# Redesigning a minibinder for an ASCH domain protein

The target was an ASCH domain-containing protein from Enterobacterales.

Target sequence: MQQLTLVPRLMPAVRSGEKTSTIRWQEGDITMGPLRLVNQHDETDAVIVWVTQVDTLRLSEVAATLGKQEEWPDEVLLEGMREHYPEIRLSSEVQLITHLTPAETLQKLTKQ

Starting minibinder: NNADFEMDADILKEIMEELAEYLEENGDASSEEILAEFERMLRERGVHLSDEDAAWLLELIIQVLAQ

Structure prediction before any mutation:
């Protein structure tokens, strides 16, 4: 199963379904289907979600794509991304990975 | 791919209820004991998954039950 690490403070938001996307740079190809998001400081703390869409776009375009322009001005987005990717720029091409919540992921696996 | 299996919704609901009851009654069960019990519940209903698929499905069910 494909896997990505996640900062510990964001694990609750993914579990609750408040967070349904993640931005990655140069971490290899993520594909449609199940994804395990793992606490970067605790490999036993993980959540299963389902990837429904992977977009390649400039980092500068992500906030508008998510409708978060007021919450994520360029400075805030770049500062957050540079915590993990020190050389990232607003012109860098990133993957915007969109996924179901854990509950929606389970429902997808059922015949209805 | 793991994505190709589907389960009857009524079967899944029964397993989730039984698993929730097991976890409530067996708060000290190990991860290995929980997986073995989950695999037994699957076999009883004629559901056959690989060990890998059973393990990550169990993980998904537990995280949903914990909400």
């Amino acid at each position: 199963m494909q896997q990505l690490t996640l900062v510990p403070r964001l694990m609750p938001a993914v579990r609750s379904g408040e967070k349904t996307s993640t931005i990655r740079w140069q971490e290899g190809d993520i594909t449609m289907g199940p994804l395990r998001l793992v606490n970067q400081h605790d490999e036993t703390d993980a959540v299963i979600v389902w990837v429904t869409q992977v977009d390649t776009l400039r980092l500068s375009e992500v906030a508008a794509t998510l409708g978060k322009q007021e919450e994520w001005p360029d400075e805030v987005l770049l500062e957050g991304m540079r915590e993990h990717y020190p050389e990232i720029r607003l012109s860098s091409e990133v993957q915007l990975i969109t996924h179901l919540t854990p509950a929606e992921t389970l429902q997808k696996l059922t015949k209805q | 791919n793991n994505a190709d299996f589907e389960m009857d919704a009524d079967i899944l609901k029964e397993i989730m209820e039984e698993l929730a009851e097991y976890l409530e009654e067996n708060g000290d069960a190990s991860s290995e004991e929980i997986l073995a019990e989950f695999e037994r519940m699957l076999r009883e209903r004629g559901v056959h998954l690989s060990d890998e698929d059973a393990a990550w499905l169990l993980e998904l069910i537990i995280q949903v039950l914990a909400q």

All structures and binding outcomes here are computer predictions, not measurements.

## Round 1: E59L

E59L was flagged as probably binding far more loosely than the starting sequence. Glu59, on the binder's third helix, had formed a salt bridge with target Arg36 and rested against target Ile48. Leucine offered a nonpolar surface but no charge to pair with the arginine, which may explain why the variant could not be placed reliably on the target. The starting design remained the parent sequence.

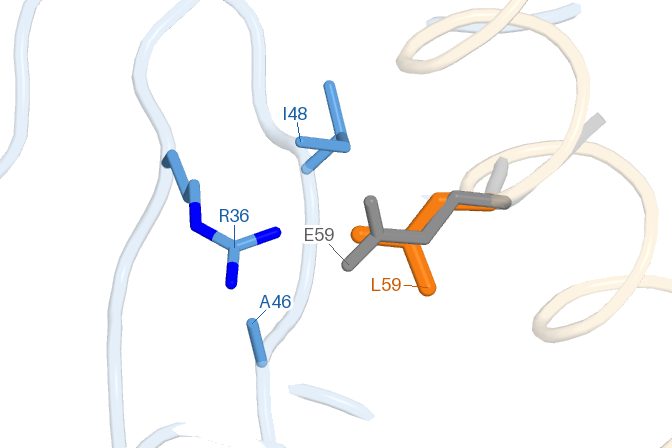
The E59L replacement, with the old side chain in gray, the new one in orange, and target Arg36, Ala46 and Ile48 in blue. The close-ups each come from a single predicted structure, whose polar contacts are dashed; the discussion ignores those that don't recur across predictions.

## Round 2: L12S

For L12S, the predicted outcome was a large loss of affinity. Leu12, on the binder's first helix, had leaned on target Leu106 and Thr110. With serine there, no convincing binding mode emerged. A small polar side chain was probably a poor cover for the target's leucine, and the replacement was dropped.

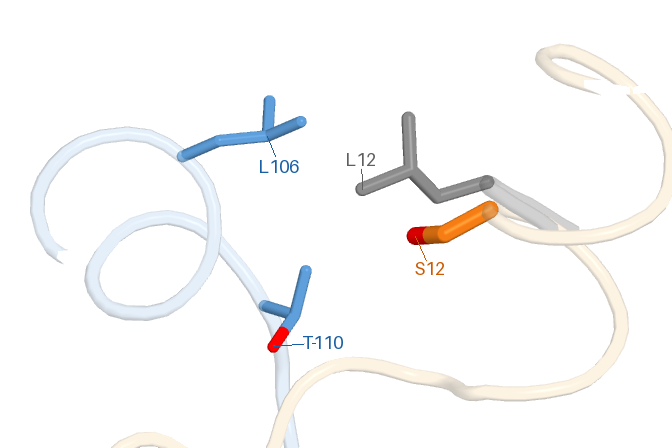
The L12S variant laid onto the parent's pose, beside target Leu106 and Thr110.

## Round 3: V64F

The computed verdict on V64F was strongly detrimental. Val64, late in the binder's third helix, had also touched target Leu106, but the phenylalanine variant had no dependable position on the target. Both side chains are hydrophobic, so the likelier problem was a ring too bulky for the available space. Valine stayed.

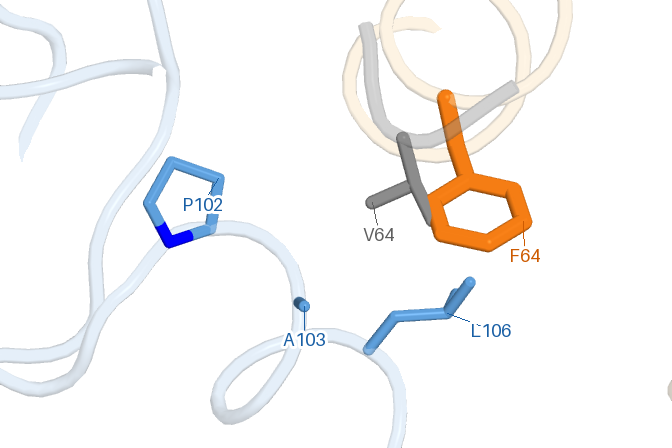
V64F among target Pro102, Ala103 and Leu106.

## Round 4: L12M

As a result of L12M, the binder gained predicted affinity. Its Leu12 had contacted both Leu106 and Thr110 of the target, whereas Met12 contacted only Leu106, so the contacts alone did not explain the gain. Perhaps the flexible, unbranched methionine settled more comfortably against that leucine. This variant became the parent sequence.

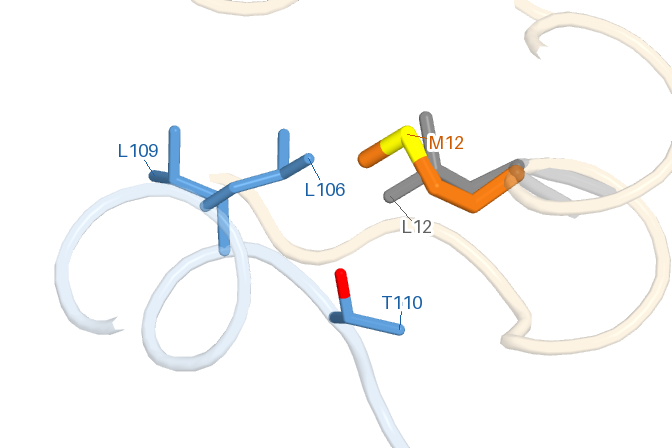
L12M next to target Leu106, Leu109 and Thr110.

## Round 5: A9I

A9I came out as probably a looser binder than the parent sequence. Ala9, in the binder's first helix, had shared a backbone hydrogen bond with target Lys111. Isoleucine preserved that bond and added packing against Thr110 and Gln112 in the target's tail. The extra contact brought no benefit, possibly because isoleucine, which branches close to the backbone, suits a helix less well than alanine. Ala9 was kept.

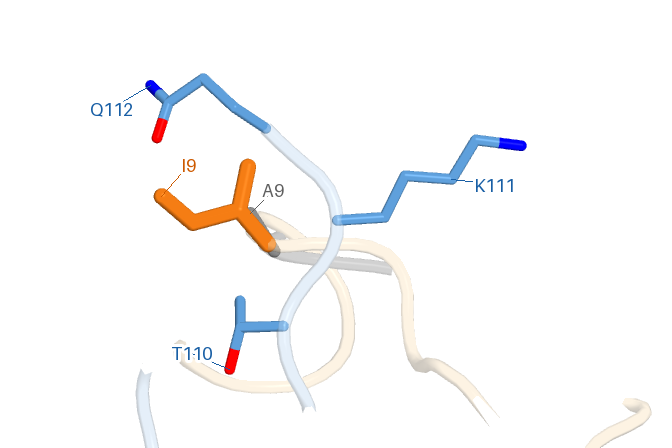
A9I alongside target Thr110, Lys111 and Gln112.

## Round 6: L60Y

The prediction for L60Y was a steep fall in affinity. From the binder's third helix, Leu60 had reached both Ile48 on a target strand and Pro102, Thr105 and Leu106 on a target helix. Tyrosine left the arrangement of the complex uncertain. Its large ring and hydroxyl group were probably hard to accommodate in this mostly nonpolar site, and the parent sequence stood.

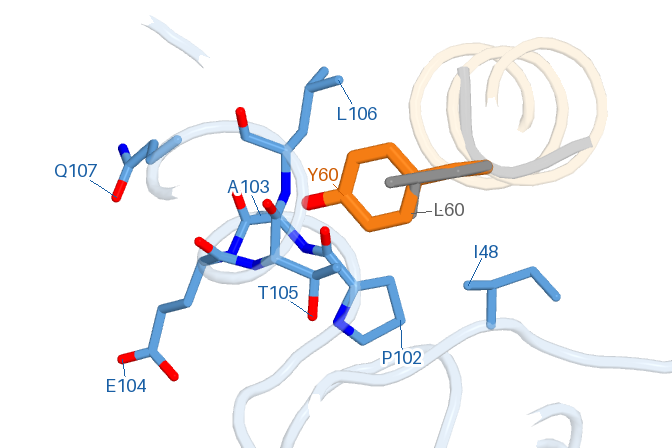
The L60Y variant superimposed on the parent's pose, with target residues including Ile48, Pro102, Thr105 and Leu106.

## Round 7: M7I

The M7I variant was judged beneficial for predicted binding. Met7, in the binder's opening loop, had made backbone-to-backbone hydrogen bonds with target Leu109 and Lys111, and Ile7 made the same ones. With the contacts unchanged, one possible explanation was that isoleucine's preference for an extended backbone helped hold the loop ready for those bonds. M7I joined L12M in the parent sequence.

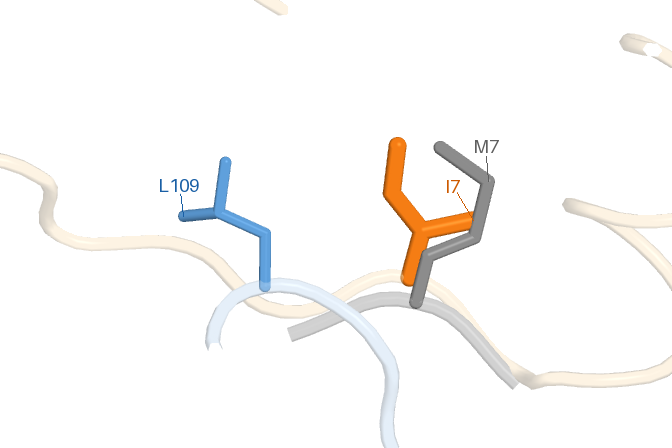
M7I beside target Leu109.

## Round 8: I7H

With I7H, much of the modelled affinity was lost. Binder Ile7 had been bonded to the backbone of target Leu109 and Lys111, while the histidine variant found no well-defined way to dock. Histidine has the same backbone groups available, so the side chain apparently mattered indirectly, perhaps through the shape of the loop. Ile7 was retained.

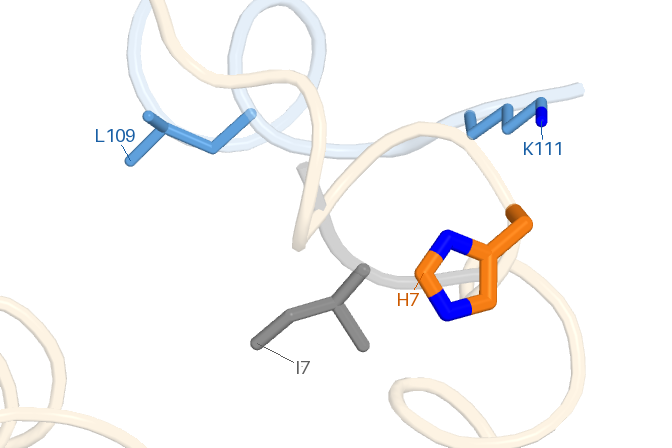
The I7H variant laid onto the parent's pose, near target Leu109 and Lys111.

## Round 9: E59H

E59H was marked as likely to bind far more weakly than the parent sequence. Binder Glu59 had packed against target Arg36 and Ile48 while forming its salt bridge with the arginine. His59 instead touched target Ala46 and hydrogen-bonded to its backbone. Elsewhere, binder Ile61 picked up target Leu106, and binder Ala9 lost its packing against target Gln112.

Neither leucine nor histidine had substituted for glutamate, which suggested that a negative charge opposite Arg36 was the important feature. Glu59 stayed.

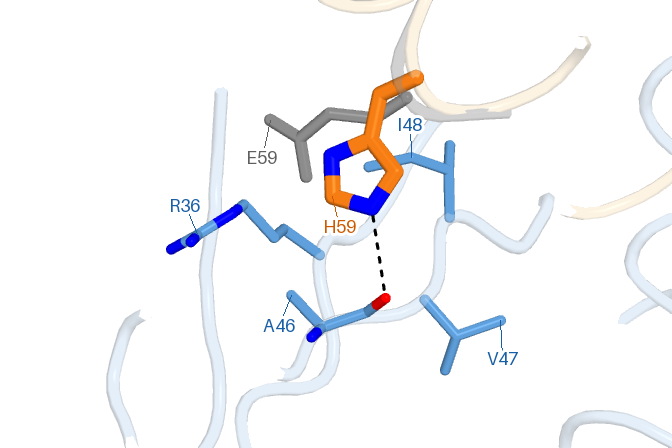
E59H facing target Arg36, Ala46, Val47 and Ile48.

## Round 10: M12I

For M12I, the expected outcome was a loss of affinity. Both side chains lay against target Leu106, and the variant even added a contact between binder Ile61 and that leucine, so the contacts gave no clear reason. Taken with the leucine and serine results, this hinted that binder position 12 favored a long, pliable hydrophobic chain. Methionine was carried forward.

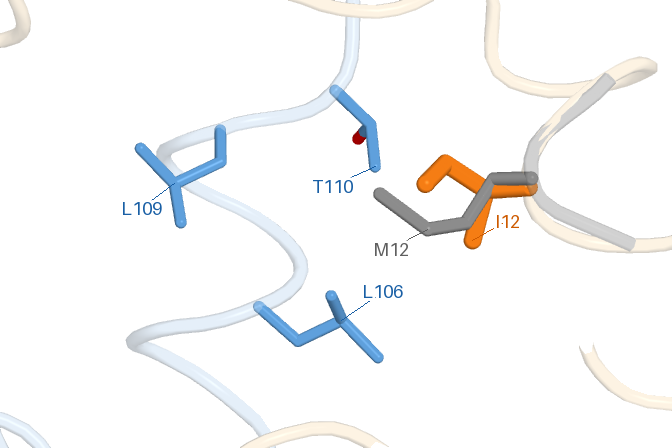
M12I with target Leu106, Leu109 and Thr110.

## Round 11: W56V

W56V was rated highly detrimental to predicted binding. Trp56, on the binder's third helix, had spread across target Met1, Pro34, Ile48 and Leu109, of which valine reached only Met1. Binder Glu52 also lost its hydrogen bond to the backbone of target Met1, and binder Leu60 came away from target Pro102 and Leu106.

New contacts from binder Met12 to target Thr110 and from binder Ile61 to target Leu106 did not compensate. The broad indole ring probably both covered a nonpolar patch and helped seat the whole helix. Trp56 was kept.

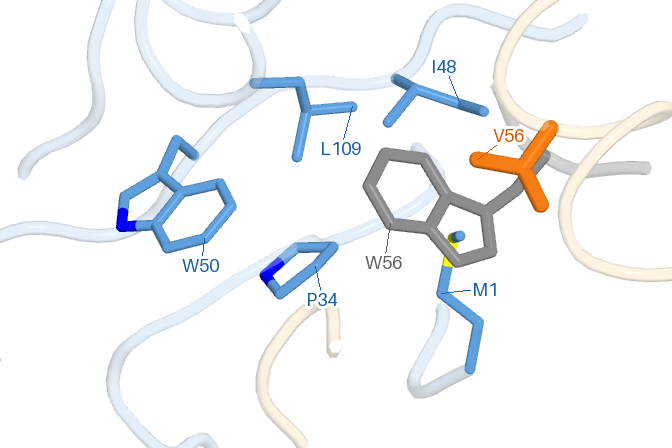
W56V surrounded by target Met1, Pro34, Ile48, Trp50 and Leu109.

## Round 12: N2R

As a result of N2R, predicted affinity was neither clearly gained nor lost. Asn2, near the tip of the binder's opening loop, had only grazed target Met32, Gly33, Pro34 and Trp50, and arginine merely brushed Trp50. Arginine can stack on an aromatic ring, but no firm contact of that kind appeared. The parent sequence was unchanged.

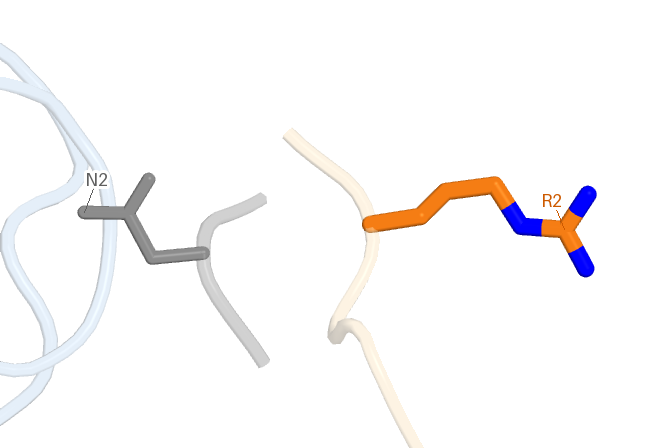
N2R, with the old binder laid onto the new pose and no target residue close enough to draw.

## Round 13: L60I

L60I was flagged as probably looser than the parent sequence. Binder Ile60 held on to target Ile48 and Leu106 but gave up leucine's contacts with Pro102 and Thr105. The hydrogen bond from binder Glu52 to target Met1 disappeared too. Because leucine and isoleucine are isomers, the result pointed to shape, with leucine's more distant branch apparently filling the site better. Leu60 remained.

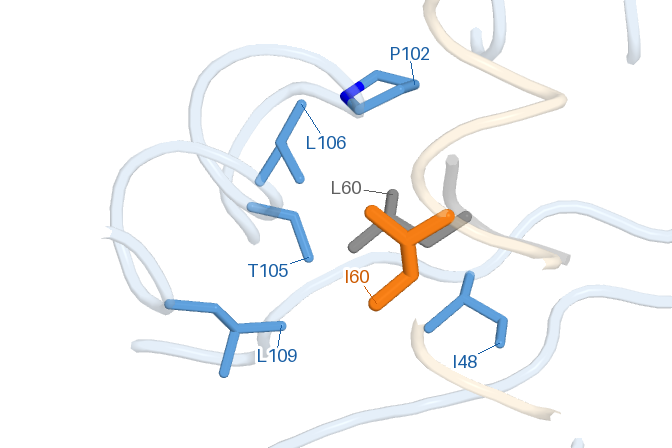
L60I among target Ile48, Pro102, Thr105, Leu106 and Leu109.

## Round 14: E6T

The predicted outcome of E6T was essentially no change in affinity. Glu6, in the binder's opening loop, had rested on target Leu109, and threonine did likewise. That contact seemed to need neither glutamate's charge nor its length. The replacement was not adopted.

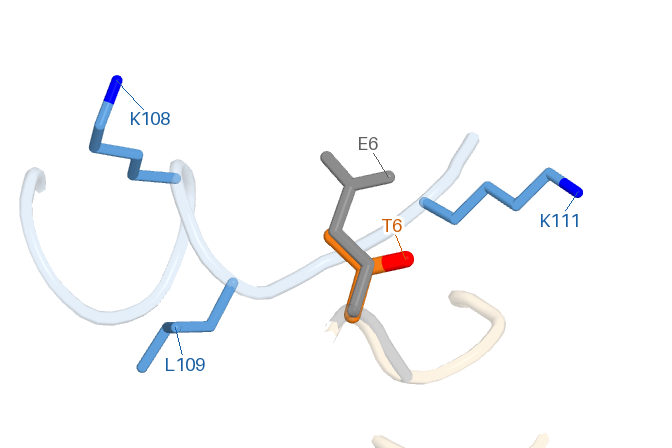
E6T near target Lys108, Leu109 and Lys111.

## Round 15: A3S

A3S was judged inconsequential for modelled binding. Binder Ala3 had sat against target Trp50, whereas Ser3 sat against target Pro34. One small loop residue had apparently traded its contact for another of similar worth, and the parent sequence kept alanine.

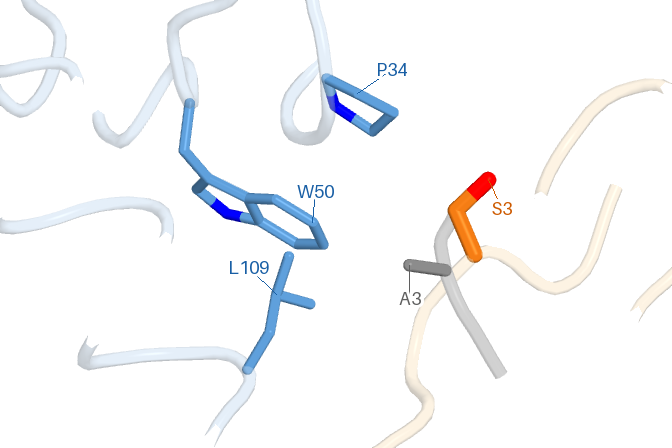
A3S with target Pro34, Trp50 and Leu109.

## Round 16: N2S

After N2S, computed affinity stayed about where it had been. Binder Asn2's glancing approaches to target Met32, Gly33, Pro34 and Trp50 gave way to a serine with no consistent target contact. Those light touches had probably contributed little. The parent sequence carried on with Asn2.

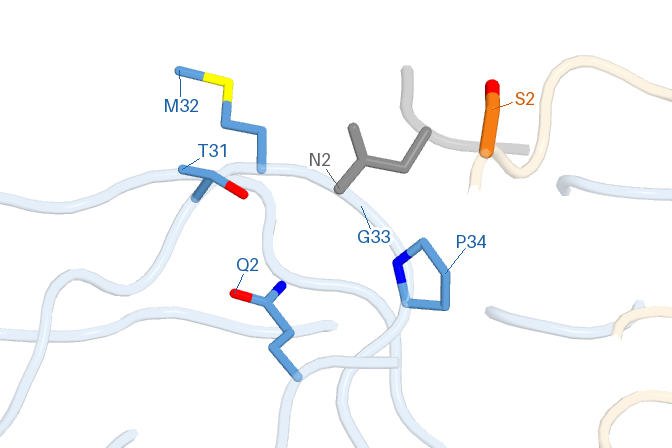
N2S near target Gln2, Thr31, Met32, Gly33 and Pro34.

## Round 17: L60R

L60R came out as probably a far weaker binder than the parent sequence. Binder Leu60 had nestled among target Ile48, Pro102, Thr105 and Leu106, but arginine yielded no trustworthy complex. Burying a long, charged side chain among those uncharged residues would likely have been costly, so leucine stayed.

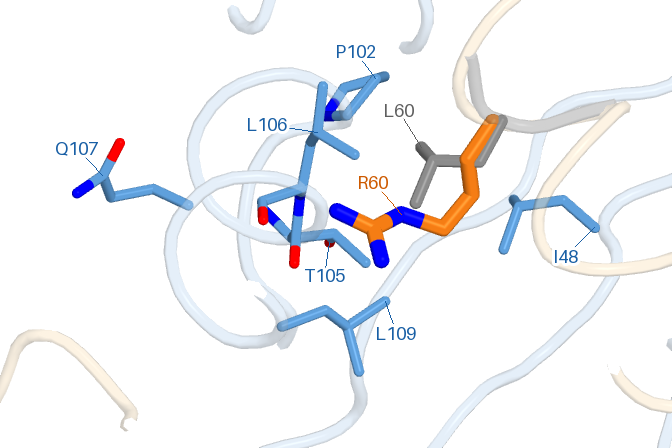
The L60R variant laid onto the parent's pose, with target residues including Ile48, Pro102, Thr105 and Leu106.

## Round 18: N2D

For N2D, the prediction was no appreciable change in affinity. Of the target residues that binder Asn2 had skimmed, aspartate kept only a faint touch on Trp50. Positive, neutral and negative replacements had all fared alike, suggesting that this position lay outside the working interface. N2D was not kept.

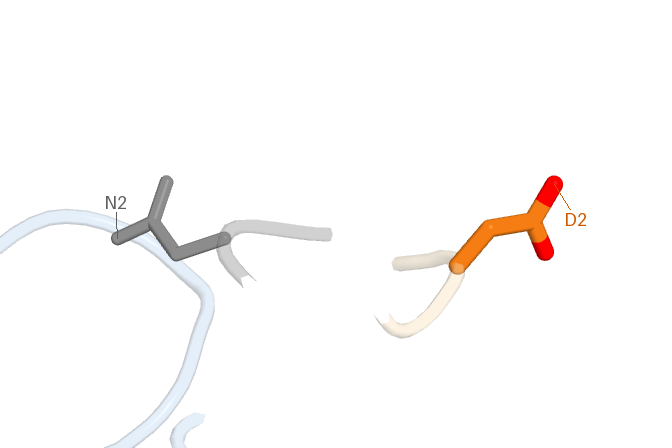
N2D, with the old binder superimposed on the new pose and no target residue near enough to show.

## The final design

The best design was the one reached in round 7, carrying L12M and M7I. It was predicted to bind far better than the starting sequence, and its interface was modelled with confidence.

Final sequence: NNADFEIDADIMKEIMEELAEYLEENGDASSEEILAEFERMLRERGVHLSDEDAAWLLELIIQVLAQ

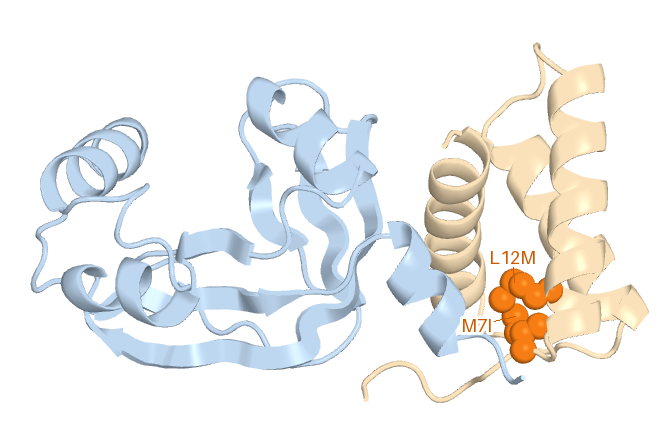
The whole final complex, with the target in pale blue, the binder in pale orange, and the side chains changed by M7I and L12M as orange spheres.

## What this target wants from a binder

The predictions favored a closely fitted hydrophobic face on the binder's third helix, covering target Ile48 and the helix from Pro102 to Leu109. That meant a broad aromatic ring at Trp56, leucine's particular shape at Leu60 and a compact side chain at Val64. Beside them, they favored the negative charge of binder Glu59 opposite target Arg36. Binder Glu52, Gln63 and Gln67 added hydrogen bonds to the target's backbone, and binder Phe5 and Met16 added packing, though none of these was varied.

Both predicted gains came from nearer the binder's N terminus. Flexible, nonpolar methionine was the best residue tried at position 12, against target Leu106. Branched isoleucine was the best at position 7, where the binder's backbone paired with target Leu109 and Lys111. Alanine was preferred to isoleucine at position 9, while positions 2, 3 and 6 tolerated the replacements tried without benefiting.

The predictions argued most strongly against removing the binder's charge at position 59, shrinking Trp56, putting bulky rings at 60 or 64, placing a charge at 60, or making 7 or 12 polar. They also showed the limits of simply adding contacts: A9I touched more of the target and lost predicted affinity, while L12M and M7I gained it without either residue acquiring a new partner.